# Notebook: fitting a helical minibinder to a nucleoside-diphosphate kinase

The target is a bacterial nucleoside-diphosphate kinase, possibly one domain of it. The structures and binding outcomes below are all computed; none is an experimental finding.

Target sequence: MINFLPRCEQNNYYKPSFQAYEKTFVMLKPDSFKRSLDGKIMESLKAKNLDVLKQWEGIAPREKLEGNYIQHKNKSFFKEWIDFLLSGKVRALLVGGEDAISEINNLKKSIRSSYAPGEKRFNLIHSSDDADNAKREIKNFFDIEI

Starting binder, 87 residues: MSEEELEEEELEELFEELREELEEFFEENGGNEEKAVDLILRYVKKLRPVNDDFEEIAFHIYDILDDLLGENKAMDYMDDLMQRLDQ

Co-folded model of the target and the binder:
């Protein structure tokens, strides 16, 4: 019976390294609110099979924004970048789901293609680049270890 | 179409061409950053006569690179480009 089953290596081949439950950081930037696109963006997100696990909205603390971008603190645009993010309301989200990092990154591109052809500094929405950045950004902004 | 509308259309076409060339470049090459910068700078030479707002050019290139490479890499490129364009 054992000899007819897929080897453990074949079973490990199907482990969810491609379909794992992931958590990512998402932030609607101030321009999404100023343009009244926050509702459309959230509608697009809710149309995905993903969970909004935590939400925060308001004028973000400077320290939280600087922490999310700390690796860039010595770059010439850093102050301007943080000032843009402080210019208005943001909505930070902890999003979870199957392949959530890739799914949200694709959604971000689709949202920008549909709604933000002209404003490049604020391009409506941020999402974590990868799992390491998601872990760091979620810890920094929400004080949650994942 | 006003003169401003024609210039905006020309800018959009140049940025779309840059996006397409960068997509092909990164698909074919695994991270030769020097060659990627050379490609970007060739387009900057085309863009500067149409729009001399170097910050706007740099941020638009950032947006393209964010889509292709992710935010952290795009910010690395944008930092280099803003220094070159502003100097």
């Amino acid at each position: 019976m054992i000899n007819f089953l897929p080897r453990c290596e074949q079973n490990n081949y199907y482990k969810p390294s491609f379909q794992a439950y992931e958590k990512t950081f998402v932030m609607l930037k101030p321009d999404s609110f100023k343009r009244s696109l926050d509702g459309k963006i959230m509608e697009s997100l809710k149309a995905k099979n993903l969970d909004v696990l935590k939400q925060w909205e308001g004028i973000a603390p400077r320290e939280k924004l600087e922490g999310n971008y700390i690796q860039h603190k010595n770059k010439s645009f850093f102050k301007e970048w943080i000032d843009f993010l402080l210019s208005g309301k943001v909505r930070a989200l902890l999003v979870g789901g199957e392949d959530a990092i890739s799914e949200i990154n694709n959604l971000k591109k689709s949202i920008r293609s549909s709604y933000a052809p002209g404003e490049k500094r604020f391009n409506l929405i941020h999402s974590s680049d990868d799992a390491d950045n998601a872990k760091r950004e979620i810890k920094n902004f929400f004080d949650i270890e994942i | 179409m006003s003169e401003e509308e024609l210039e905006e259309e020309e800018l959009e076409e140049l940025f779309e061409e840059l996006r397409e060339e960068l997509e092909e470049f990164f698909e074919e090459n695994g991270g030769n950053e020097e060659k990627a910068v050379d490609l970007i700078l060739r387009y900057v030479k085309k863009l500067r006569p149409v729009n001399d707002d170097f910050e706007e050019i740099a941020f638009h290139i950032y947006d393209i690179l964010d889509d292709l490479l992710g935010e952290n890499k795009a910010m690395d490129y944008m930092d280099d480009l803003m220094q070159r364009l502003d100097q």

The site poses a mixed chemical problem. Target residues Tyr69, Phe77, Phe78, Trp81 and Phe84 offer a greasy, aromatic surface, while Lys75, Lys109, Arg112, Lys120 and Arg121 surround it with positive charge. Glu80 and Asp129 add negative charge that an acidic binder must accommodate. The starting binder meets this surface mainly with helices 3 and 4. Each candidate below edits the working design, which is the best version so far.

## 1. Candidate Y62F, N72D, M75F, D79E

On helix 3, binder Tyr62 packs against target Trp81. The other edits are on helix 4. Asn72 hydrogen-bonds to Gln71, His72, Asp129 and Asn133, Met75 lies against Tyr69, His72, Phe77 and Trp81, and Asp79 touches Lys75.

With these edits, the overall complex is predicted to be more tightly bound. All four carry forward into the working design.

Phe62 now reaches Phe77 as well as Trp81, and Phe75 keeps all of Met75's neighbours. Asp72 keeps its bonds to Gln71, His72 and Asn133, though its charge sits near Asp129. Glu79 adds hydrogen bonds to Ser76. A likely reason is better aromatic packing plus the longer acid's reach, but the four edits aren't separated.

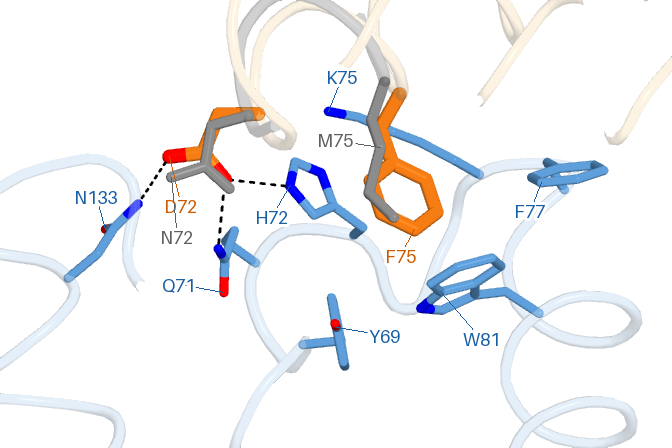
Close-up of N72D and M75F with target residues Tyr69, Gln71, His72, Lys75, Phe77, Trp81 and Asn133; old side chains are gray, new ones orange and the target's residues blue. Only one of the repeated predictions is pictured each time, with dashes for its possible hydrogen bonds; some don't hold up in repeat predictions, and the text doesn't count them.

## 2. Candidate A58G, E71T, E79A

Binder Ala58, on helix 3, makes only slight contact with Phe77. On helix 4, Glu71 packs on Tyr69 and hydrogen-bonds to Tyr69 and His126, while Glu79 contacts Lys75 and hydrogen-bonds to Ser76.

My read on A58G, E71T and E79A, from the model: probably a loss in affinity. The working design stays as it was.

Thr71 still bonds to His126 but loses the hydrogen bond to Tyr69. Ala79 rests on Lys75 without any bond to Ser76. The loss plausibly reflects these missing polar contacts, since alanine's side chain cannot hydrogen-bond; the edits' shares are unknown.

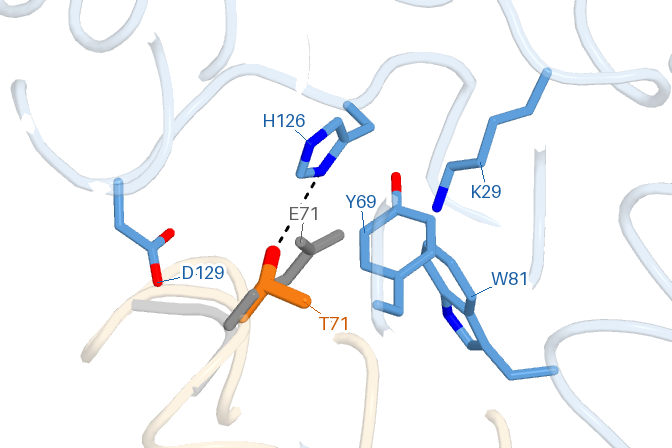
Close-up of E71T with target residues Lys29, Tyr69, Trp81, His126 and Asp129.

## 3. Candidate E56D, H60N, I64V

All three positions are on helix 3. Binder Glu56 forms a salt bridge with Lys120, His60 bonds to the backbone of Lys120 and packs on Phe122, and Ile64 has no lasting contact with the target.

With these edits, the binder is predicted to grip the target about the same. They are not carried forward.

Asp56 switches its salt bridge to Arg121, and Asn60 keeps the bond to Lys120's backbone while moving its packing to Glu119. One positive partner replaces another, which may be why little changes.

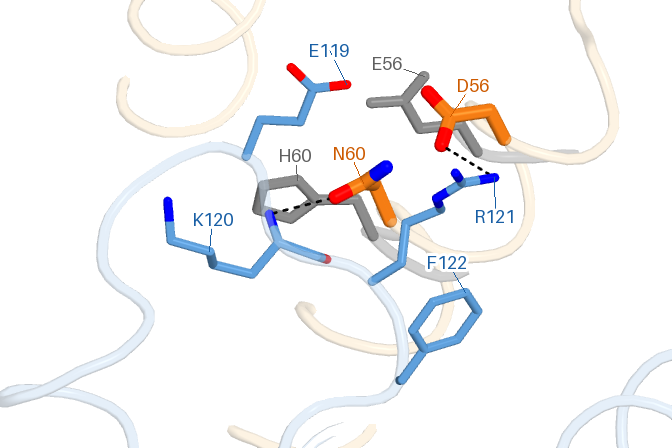
Close-up of H60N and E56D with target residues Glu119, Lys120, Arg121 and Phe122.

## 4. Candidate E55Q, F59I, M78L

On helix 3, binder Glu55 just reaches Glu80, a residue of like charge, and Phe59 packs across Phe77, Glu80, Trp81, Phe84 and Arg121. On helix 4, Met78 packs on Phe77.

With E55Q, F59I and M78L, predicted binding comes out about equal to the working design, which remains unchanged.

Gln55 now hydrogen-bonds to Glu80. Ile59 keeps Phe77 and Glu80 and gains Phe122, but gives up Trp81, Phe84 and Arg121. Leu78 still covers Phe77. The neutral glutamine may offset some of the lost aromatic packing, though the set cannot prove it.

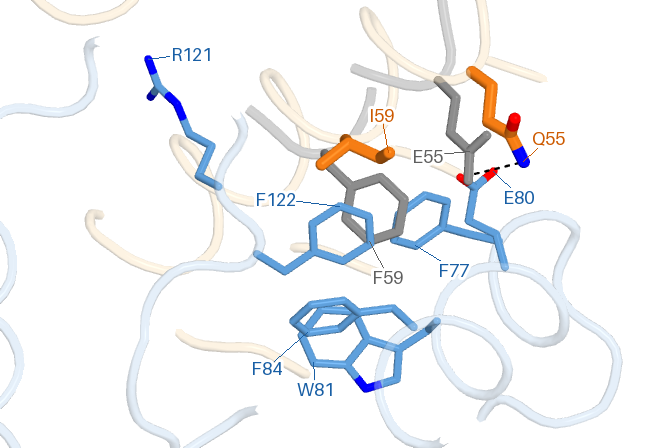
Close-up of F59I and E55Q with target residues Phe77, Glu80, Trp81, Phe84, Arg121 and Phe122.

## 5. Candidate F59I, E71L, D72E, E79W

The isoleucine at binder position 59 returns, now with three helix 4 edits. Glu71 bonds to Tyr69 and His126, Asp72 to Gln71, His72 and Asn133, and Glu79 to Ser76.

With this set, the overall complex is predicted to be far more loosely bound, and the working design stands.

The model finds no dependable placement for this binder, so new contacts can't be read. Leucine and tryptophan replace two acids that hydrogen-bond here, a plausible source of trouble. Because F59I also appears in the previous, roughly neutral set, it can't be singled out.

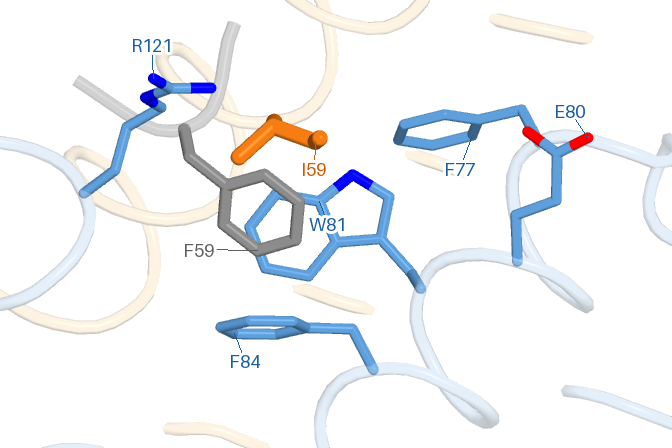
Close-up of F59I with target residues Phe77, Glu80, Trp81, Phe84 and Arg121.

## 6. Candidate E55N, D72Y, E79I

Binder Glu55 sits at the edge of Glu80. On helix 4, Asp72 packs on His72 and bonds to Gln71, His72 and Asn133, while Glu79 holds Lys75 and Ser76.

My read on E55N, D72Y and E79I, again from the model: probably a large loss in affinity. None is kept.

Again the predicted pose is too uncertain to give new contacts. Tyrosine is much bulkier than aspartate, and isoleucine cannot replace Glu79's hydrogen bonds; either could contribute.

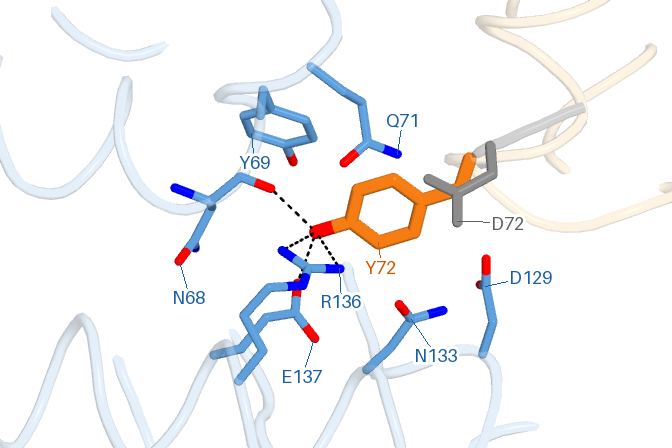
Close-up of D72Y with target residues Asn68, Tyr69, Gln71, Asp129, Asn133, Arg136 and Glu137.

## 7. Candidate E56T, F59M, D67S, M78Q

Three edits fall on helix 3: binder Glu56 pairs with Lys120, Phe59 spans the aromatic patch, and Asp67 forms a salt bridge with Arg112 and a backbone hydrogen bond to Lys109. On helix 4, Met78 packs on Phe77.

With these edits, the binder is predicted to grip the target far worse. The working design doesn't change.

Thr56 and Ser67 make only slight contacts, and Met59 keeps just Trp81 and Arg121. Gln78 still touches Phe77. Losing two acids that face positive residues is a likely part of the cost, alongside the reduced packing.

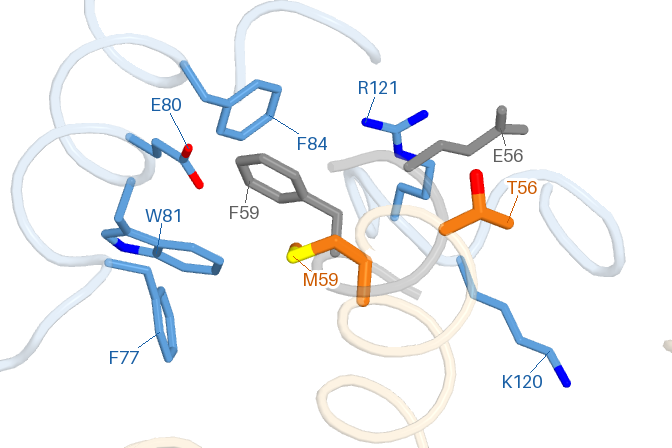
Close-up of F59M and E56T with target residues Phe77, Glu80, Trp81, Phe84, Lys120 and Arg121.

## 8. Candidate E12H, E56Q, E71L, F75Y

On helix 1, binder Glu12 bonds to the backbone of Gly118. Glu56 pairs with Lys120, Glu71 bonds to Tyr69 and His126, and Phe75 packs among Tyr69, His72, Phe77 and Trp81.

With E12H, E56Q, E71L and F75Y, predicted binding comes out much weaker than for the working design, which is retained.

Gln56 keeps a hydrogen bond to Lys120 but no salt bridge. Leu71 packs on Tyr69 and Trp81, yet its side chain cannot hydrogen-bond. Tyr75 loses Tyr69 while gaining Lys75 and Phe78. Greasy contact at 71 probably doesn't repay the lost polar ones, though the edits remain entangled.

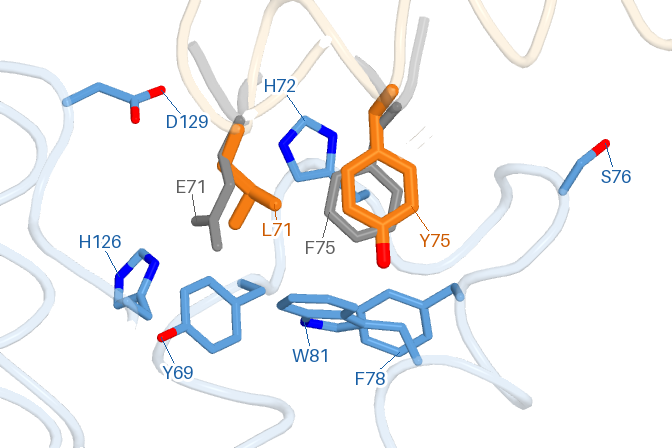
Close-up of F75Y and E71L with target residues Tyr69, His72, Ser76, Phe78, Trp81, His126 and Asp129.

## 9. Candidate F62D, D63W, D76M, E79K

On helix 3, binder Phe62 packs on Phe77 and Trp81, and neighbouring Asp63 bonds to Asn123 and the backbone of Phe122. On helix 4, Asp76 forms a salt bridge with Lys75, and Glu79 contacts Lys75 and Ser76.

With this set, the overall complex is predicted to be far more loosely bound; nothing carries forward.

No trustworthy pose emerges. The chemistry suggests a reason: F62D puts a charge where an aromatic ring met aromatic residues, and E79K sets a positive side chain near Lys75.

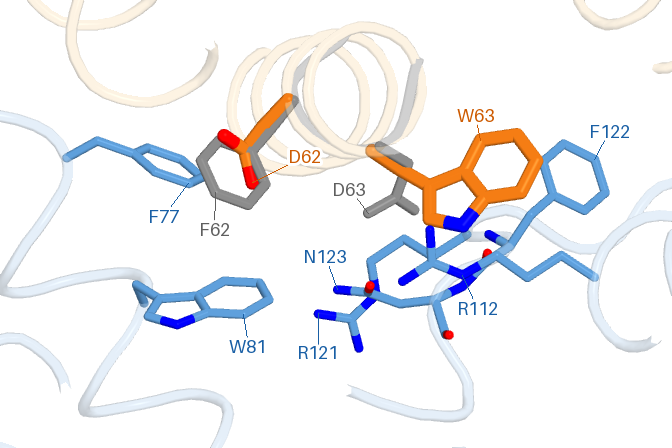
Close-up of F62D and D63W, laid onto the earlier design's pose, with target residues Phe77, Trp81, Arg112, Arg121, Phe122 and Asn123.

## 10. Candidate E56D, H60N, D63G

The first two edits return from candidate 3, this time without I64V and with glycine at binder position 63. Glu56 pairs with Lys120, His60 bonds to that lysine's backbone, and Asp63 bonds to Asn123 and the backbone of Phe122.

My read on E56D, H60N and D63G, as modelled: probably a gain in affinity. All three join the working design.

Asp56 pairs with Arg121, while Asn60 and Gly63 make only slight contacts. Elsewhere, Glu16 gains a salt bridge with Lys120, and Arg19 and Ile64 pack on it. These new neighbours may compensate for Asp63's lost bonds, but the contacts don't fully explain the gain.

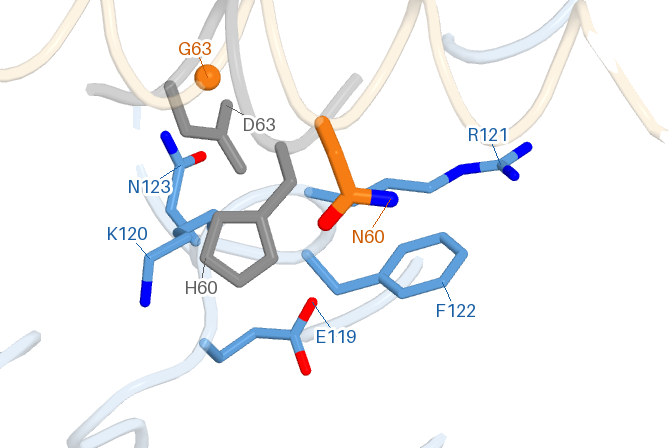
Close-up of D63G and H60N with target residues Glu119, Lys120, Arg121, Phe122 and Asn123.

## 11. Candidate E16Q, D56E, F59E, D72E

Binder Glu16, on helix 1, pairs with Lys120, and Asp56 pairs with Arg121. Phe59 spans the aromatic patch, and Asp72 bonds to Gln71, His72 and Asn133.

With these edits, the binder is predicted to grip the target far worse. The working design is unchanged.

Gln16 and Glu56 both lose their salt bridges. Glu59 pairs with Arg121 but sits near like-charged Glu80 and loses Phe77, Trp81 and Phe84. Glu72 no longer reaches Asn133. Replacing an aromatic ring with a charge on this patch is a likely liability, though not an isolated one.

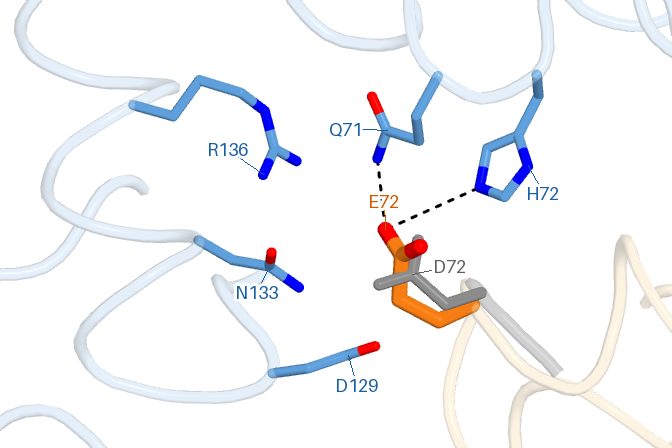
Close-up of D72E with target residues Gln71, His72, Asp129, Asn133 and Arg136.

## 12. Candidate E71Y, F75L, M78S

These edits run along helix 4. Binder Glu71 bonds to Tyr69 and His126, Phe75 packs on Tyr69, His72, Phe77 and Trp81, and Met78 covers Phe77.

With E71Y, F75L and M78S, predicted binding comes out much weaker than for the working design, so none is adopted.

The pose is unreliable, leaving no new contacts to interpret. Serine is smaller and more polar than methionine, and leucine lacks phenylalanine's ring, so weaker packing is a reasonable inference.

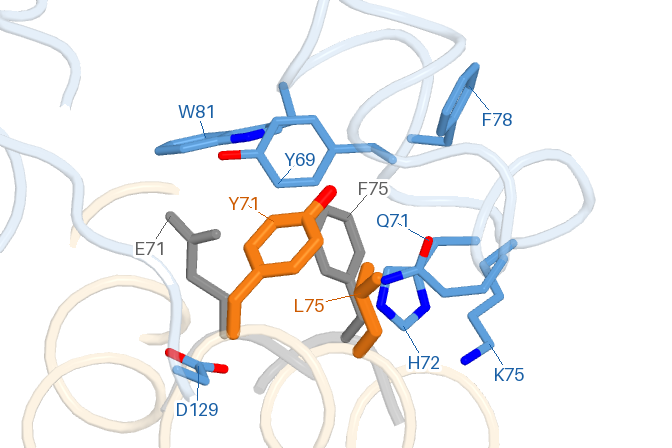
Close-up of E71Y and F75L, laid onto the earlier design's pose, with target residues Tyr69, Gln71, His72, Lys75, Phe78, Trp81 and Asp129.

## 13. Candidate R19E, E33L, L41V

Binder Arg19, on helix 1, packs on Lys120 despite their like charges. Glu33 and Leu41, on helix 2, have no lasting contact with the target.

With these edits, the overall complex is predicted to be just as tightly bound. The working design stays.

Glu19 forms a salt bridge with Lys120, while positions 33 and 41 remain out of contact. Glu16 already pairs with that lysine, so a second acid may add little.

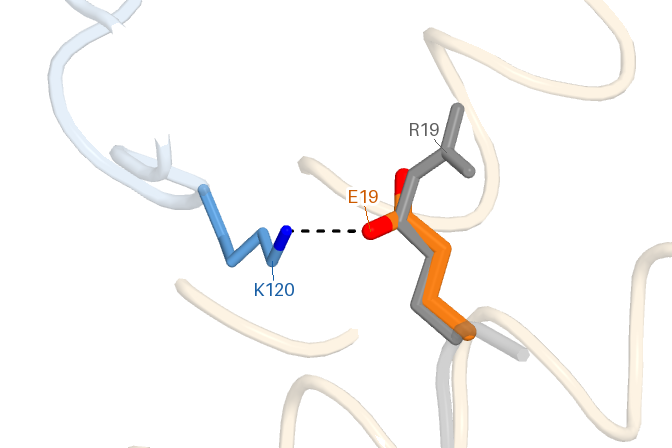
Close-up of R19E with target residue Lys120.

## 14. Candidate E55V, A58V, E79A

On helix 3, binder Glu55 grazes Arg121 and Ala58 grazes Phe77. On helix 4, Glu79 packs on Lys75 and bonds to Ser76.

My read on E55V, A58V and E79A, from the prediction: probably a large loss in affinity. The edits are set aside.

Val55 loses contact, Val58 packs on Phe77, and Ala79 keeps Lys75 but not Ser76. Asp67 also loses its contacts with Lys109. Missing polar contacts may outweigh the extra greasy one at 58.

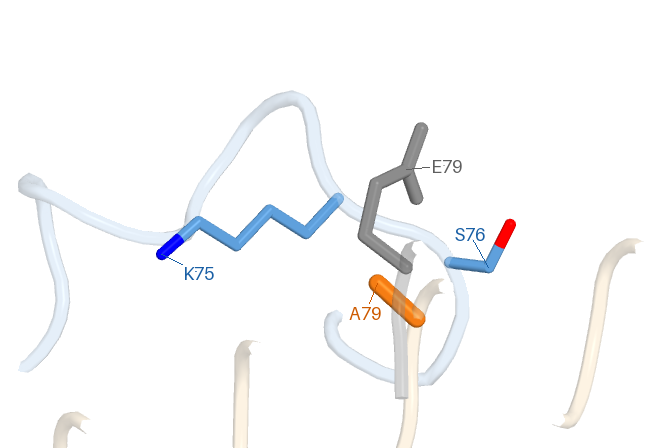
Close-up of E79A with target residues Lys75 and Ser76.

## 15. Candidate F59Y, D67N, F75V

Binder Phe59 packs on Phe77, Glu80, Trp81, Phe84 and Arg121. Asp67 forms salt bridges with Lys109 and Arg112, and Phe75 packs on Tyr69, His72, Phe77 and Trp81.

With these edits, the binder is predicted to grip the target far worse, and the working design holds.

The model gives no dependable pose. Asparagine lacks the charge for Asp67's salt bridges, and valine is smaller than phenylalanine; both are plausible contributors. The effect of Tyr59 alone is unknown.

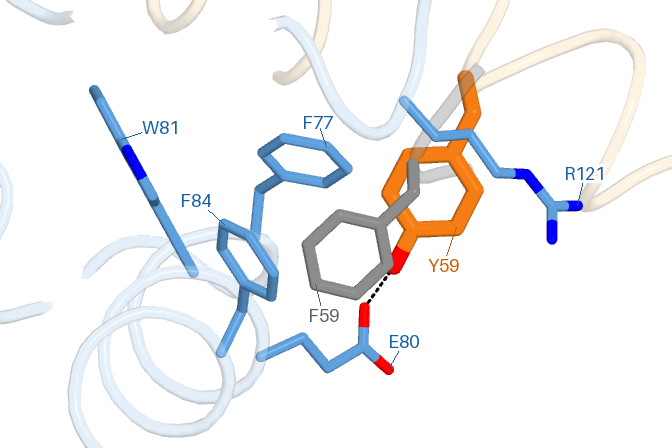
Close-up of F59Y with target residues Phe77, Glu80, Trp81, Phe84 and Arg121.

## 16. Candidate E55R, D76L, E79Y

Binder Glu55 lies at the edge of Arg121. On helix 4, Asp76 forms a salt bridge with Lys75, and Glu79 packs on the same lysine while bonding to Ser76.

With E55R, D76L and E79Y, predicted binding comes out much weaker than for the working design. No edit is kept.

Arg55 only grazes Glu80, Leu76 only grazes Lys75, and Tyr79 packs on Lys75 without reaching Ser76 by hydrogen bond. Removing two acids beside a lysine likely hurts.

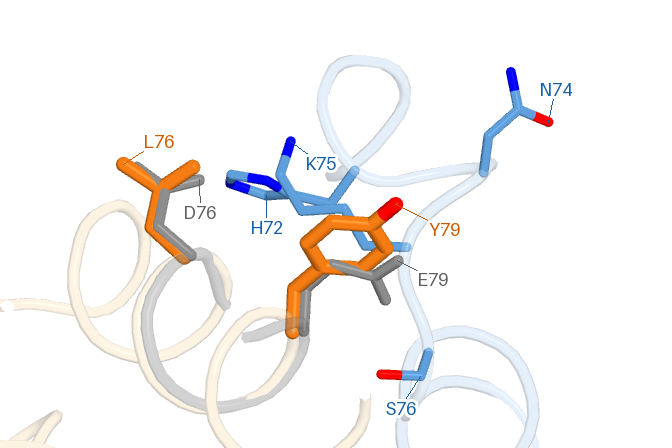
Close-up of E79Y and D76L with target residues His72, Asn74, Lys75 and Ser76.

## 17. Candidate E55K, I64M, D66A

All three edits are on helix 3. Binder Glu55 grazes Arg121, Ile64 packs on Lys120, and Asp66 pairs with Arg112 while lying near like-charged Asp129.

With these edits, the overall complex is predicted to be more loosely bound. The working design remains.

Lys55 gains a salt bridge with Glu80, but Met64 loses Lys120 and Ala66 loses Arg112. Glu16 and Asp67 also lose salt bridges, to Lys120 and Lys109. One new charge pair probably can't offset several lost ones.

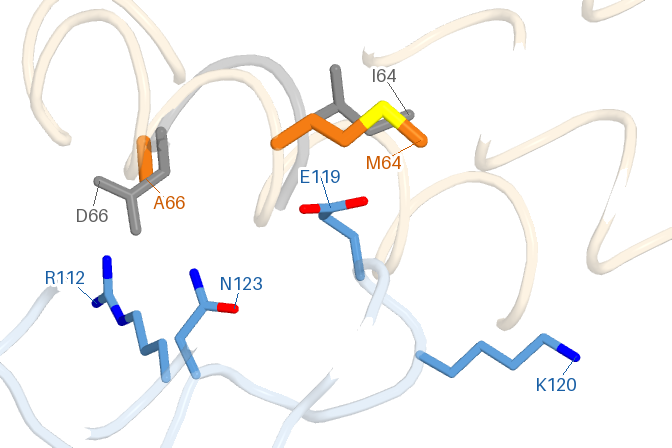
Close-up of D66A and I64M with target residues Arg112, Glu119, Lys120 and Asn123.

## 18. Candidate E55R, F62V, E71D, M82F

On helix 3, binder Glu55 grazes Arg121 and Phe62 packs on Phe77 and Trp81. On helix 4, Glu71 bonds to Tyr69 and His126, and Met82 packs on Ser76.

My read on E55R, F62V, E71D and M82F, as computed: probably a large loss in affinity. The working design is not altered.

Arg55 pairs with Glu80 and Phe82 reaches Phe77, but Val62 loses the target altogether. Asp71 keeps His126 and loses Tyr69. The smaller side chains at 62 and 71 probably reach too little of the surface.

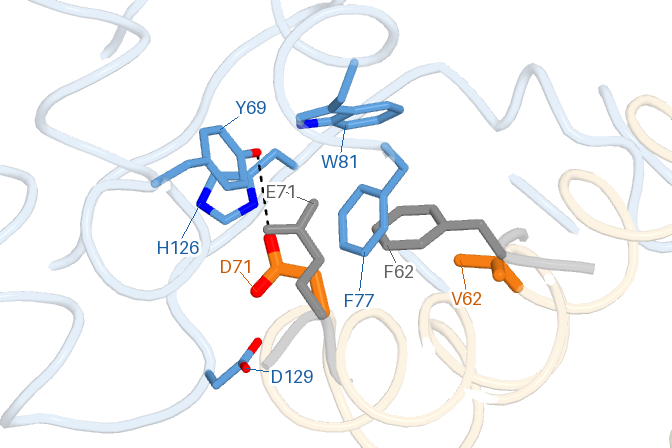
Close-up of E71D and F62V with target residues Tyr69, Phe77, Trp81, His126 and Asp129.

## The overall best

Candidate 10 is the overall best, predicted to bind far more strongly than the starting binder. It carries E56D, H60N, Y62F, D63G, N72D, M75F and D79E.

Final sequence: MSEEELEEEELEELFEELREELEEFFEENGGNEEKAVDLILRYVKKLRPVNDDFEDIAFNIFGILDDLLGEDKAFDYMEDLMQRLDQ

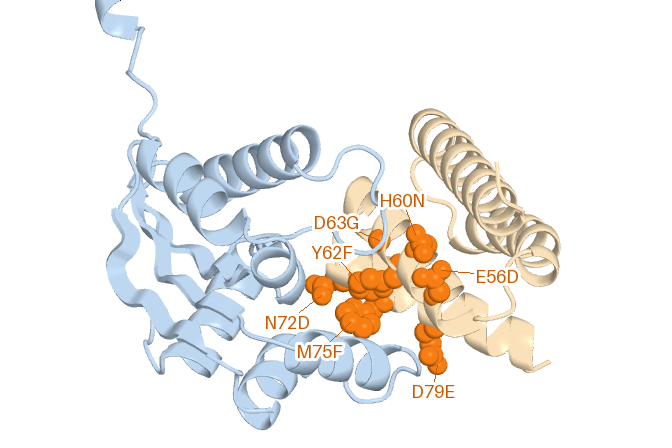
The whole final complex, with the target pale blue, the binder pale orange and the side chains that differ from the start shown as orange spheres.

## What this target wants from a binder

The predictions favor an aromatic core flanked by well-placed acids. Binder Phe59, Phe62 and Phe75 cover Phe77 and Trp81 between them, with Met78 adding to Phe77. Phe62 and Phe75 arrive in a favorable set, and every set that replaces either one fares far worse. Position 59 is less clear, because isoleucine appears in both a neutral and a far weaker set. Leucine at 78 looks tolerable, while glutamine and serine appear only in much weaker sets.

The acids need the right length as well as charge. Asp67 faces Lys109 and Arg112, Asp66 faces Arg112, and Asp76 faces Lys75; sets that remove any of them are predicted to be weaker. At 71, glutamate serves Tyr69 and His126, and threonine, leucine, tyrosine and aspartate all occur in weaker sets. At 72, aspartate is favored over glutamate or tyrosine, and at 79 glutamate reaches Ser76 as well as Lys75. Near Lys120 and Arg121, Glu16 and Asp56 supply charge, and glycine at 63 belongs to the best set.

The predictions advise against putting charge into the aromatic core, trading the helix 4 acids for greasy side chains, or counting on a new salt bridge with Glu80 to rescue losses elsewhere. Most edits were tested together, so these are leads for single-edit tests, not settled rules.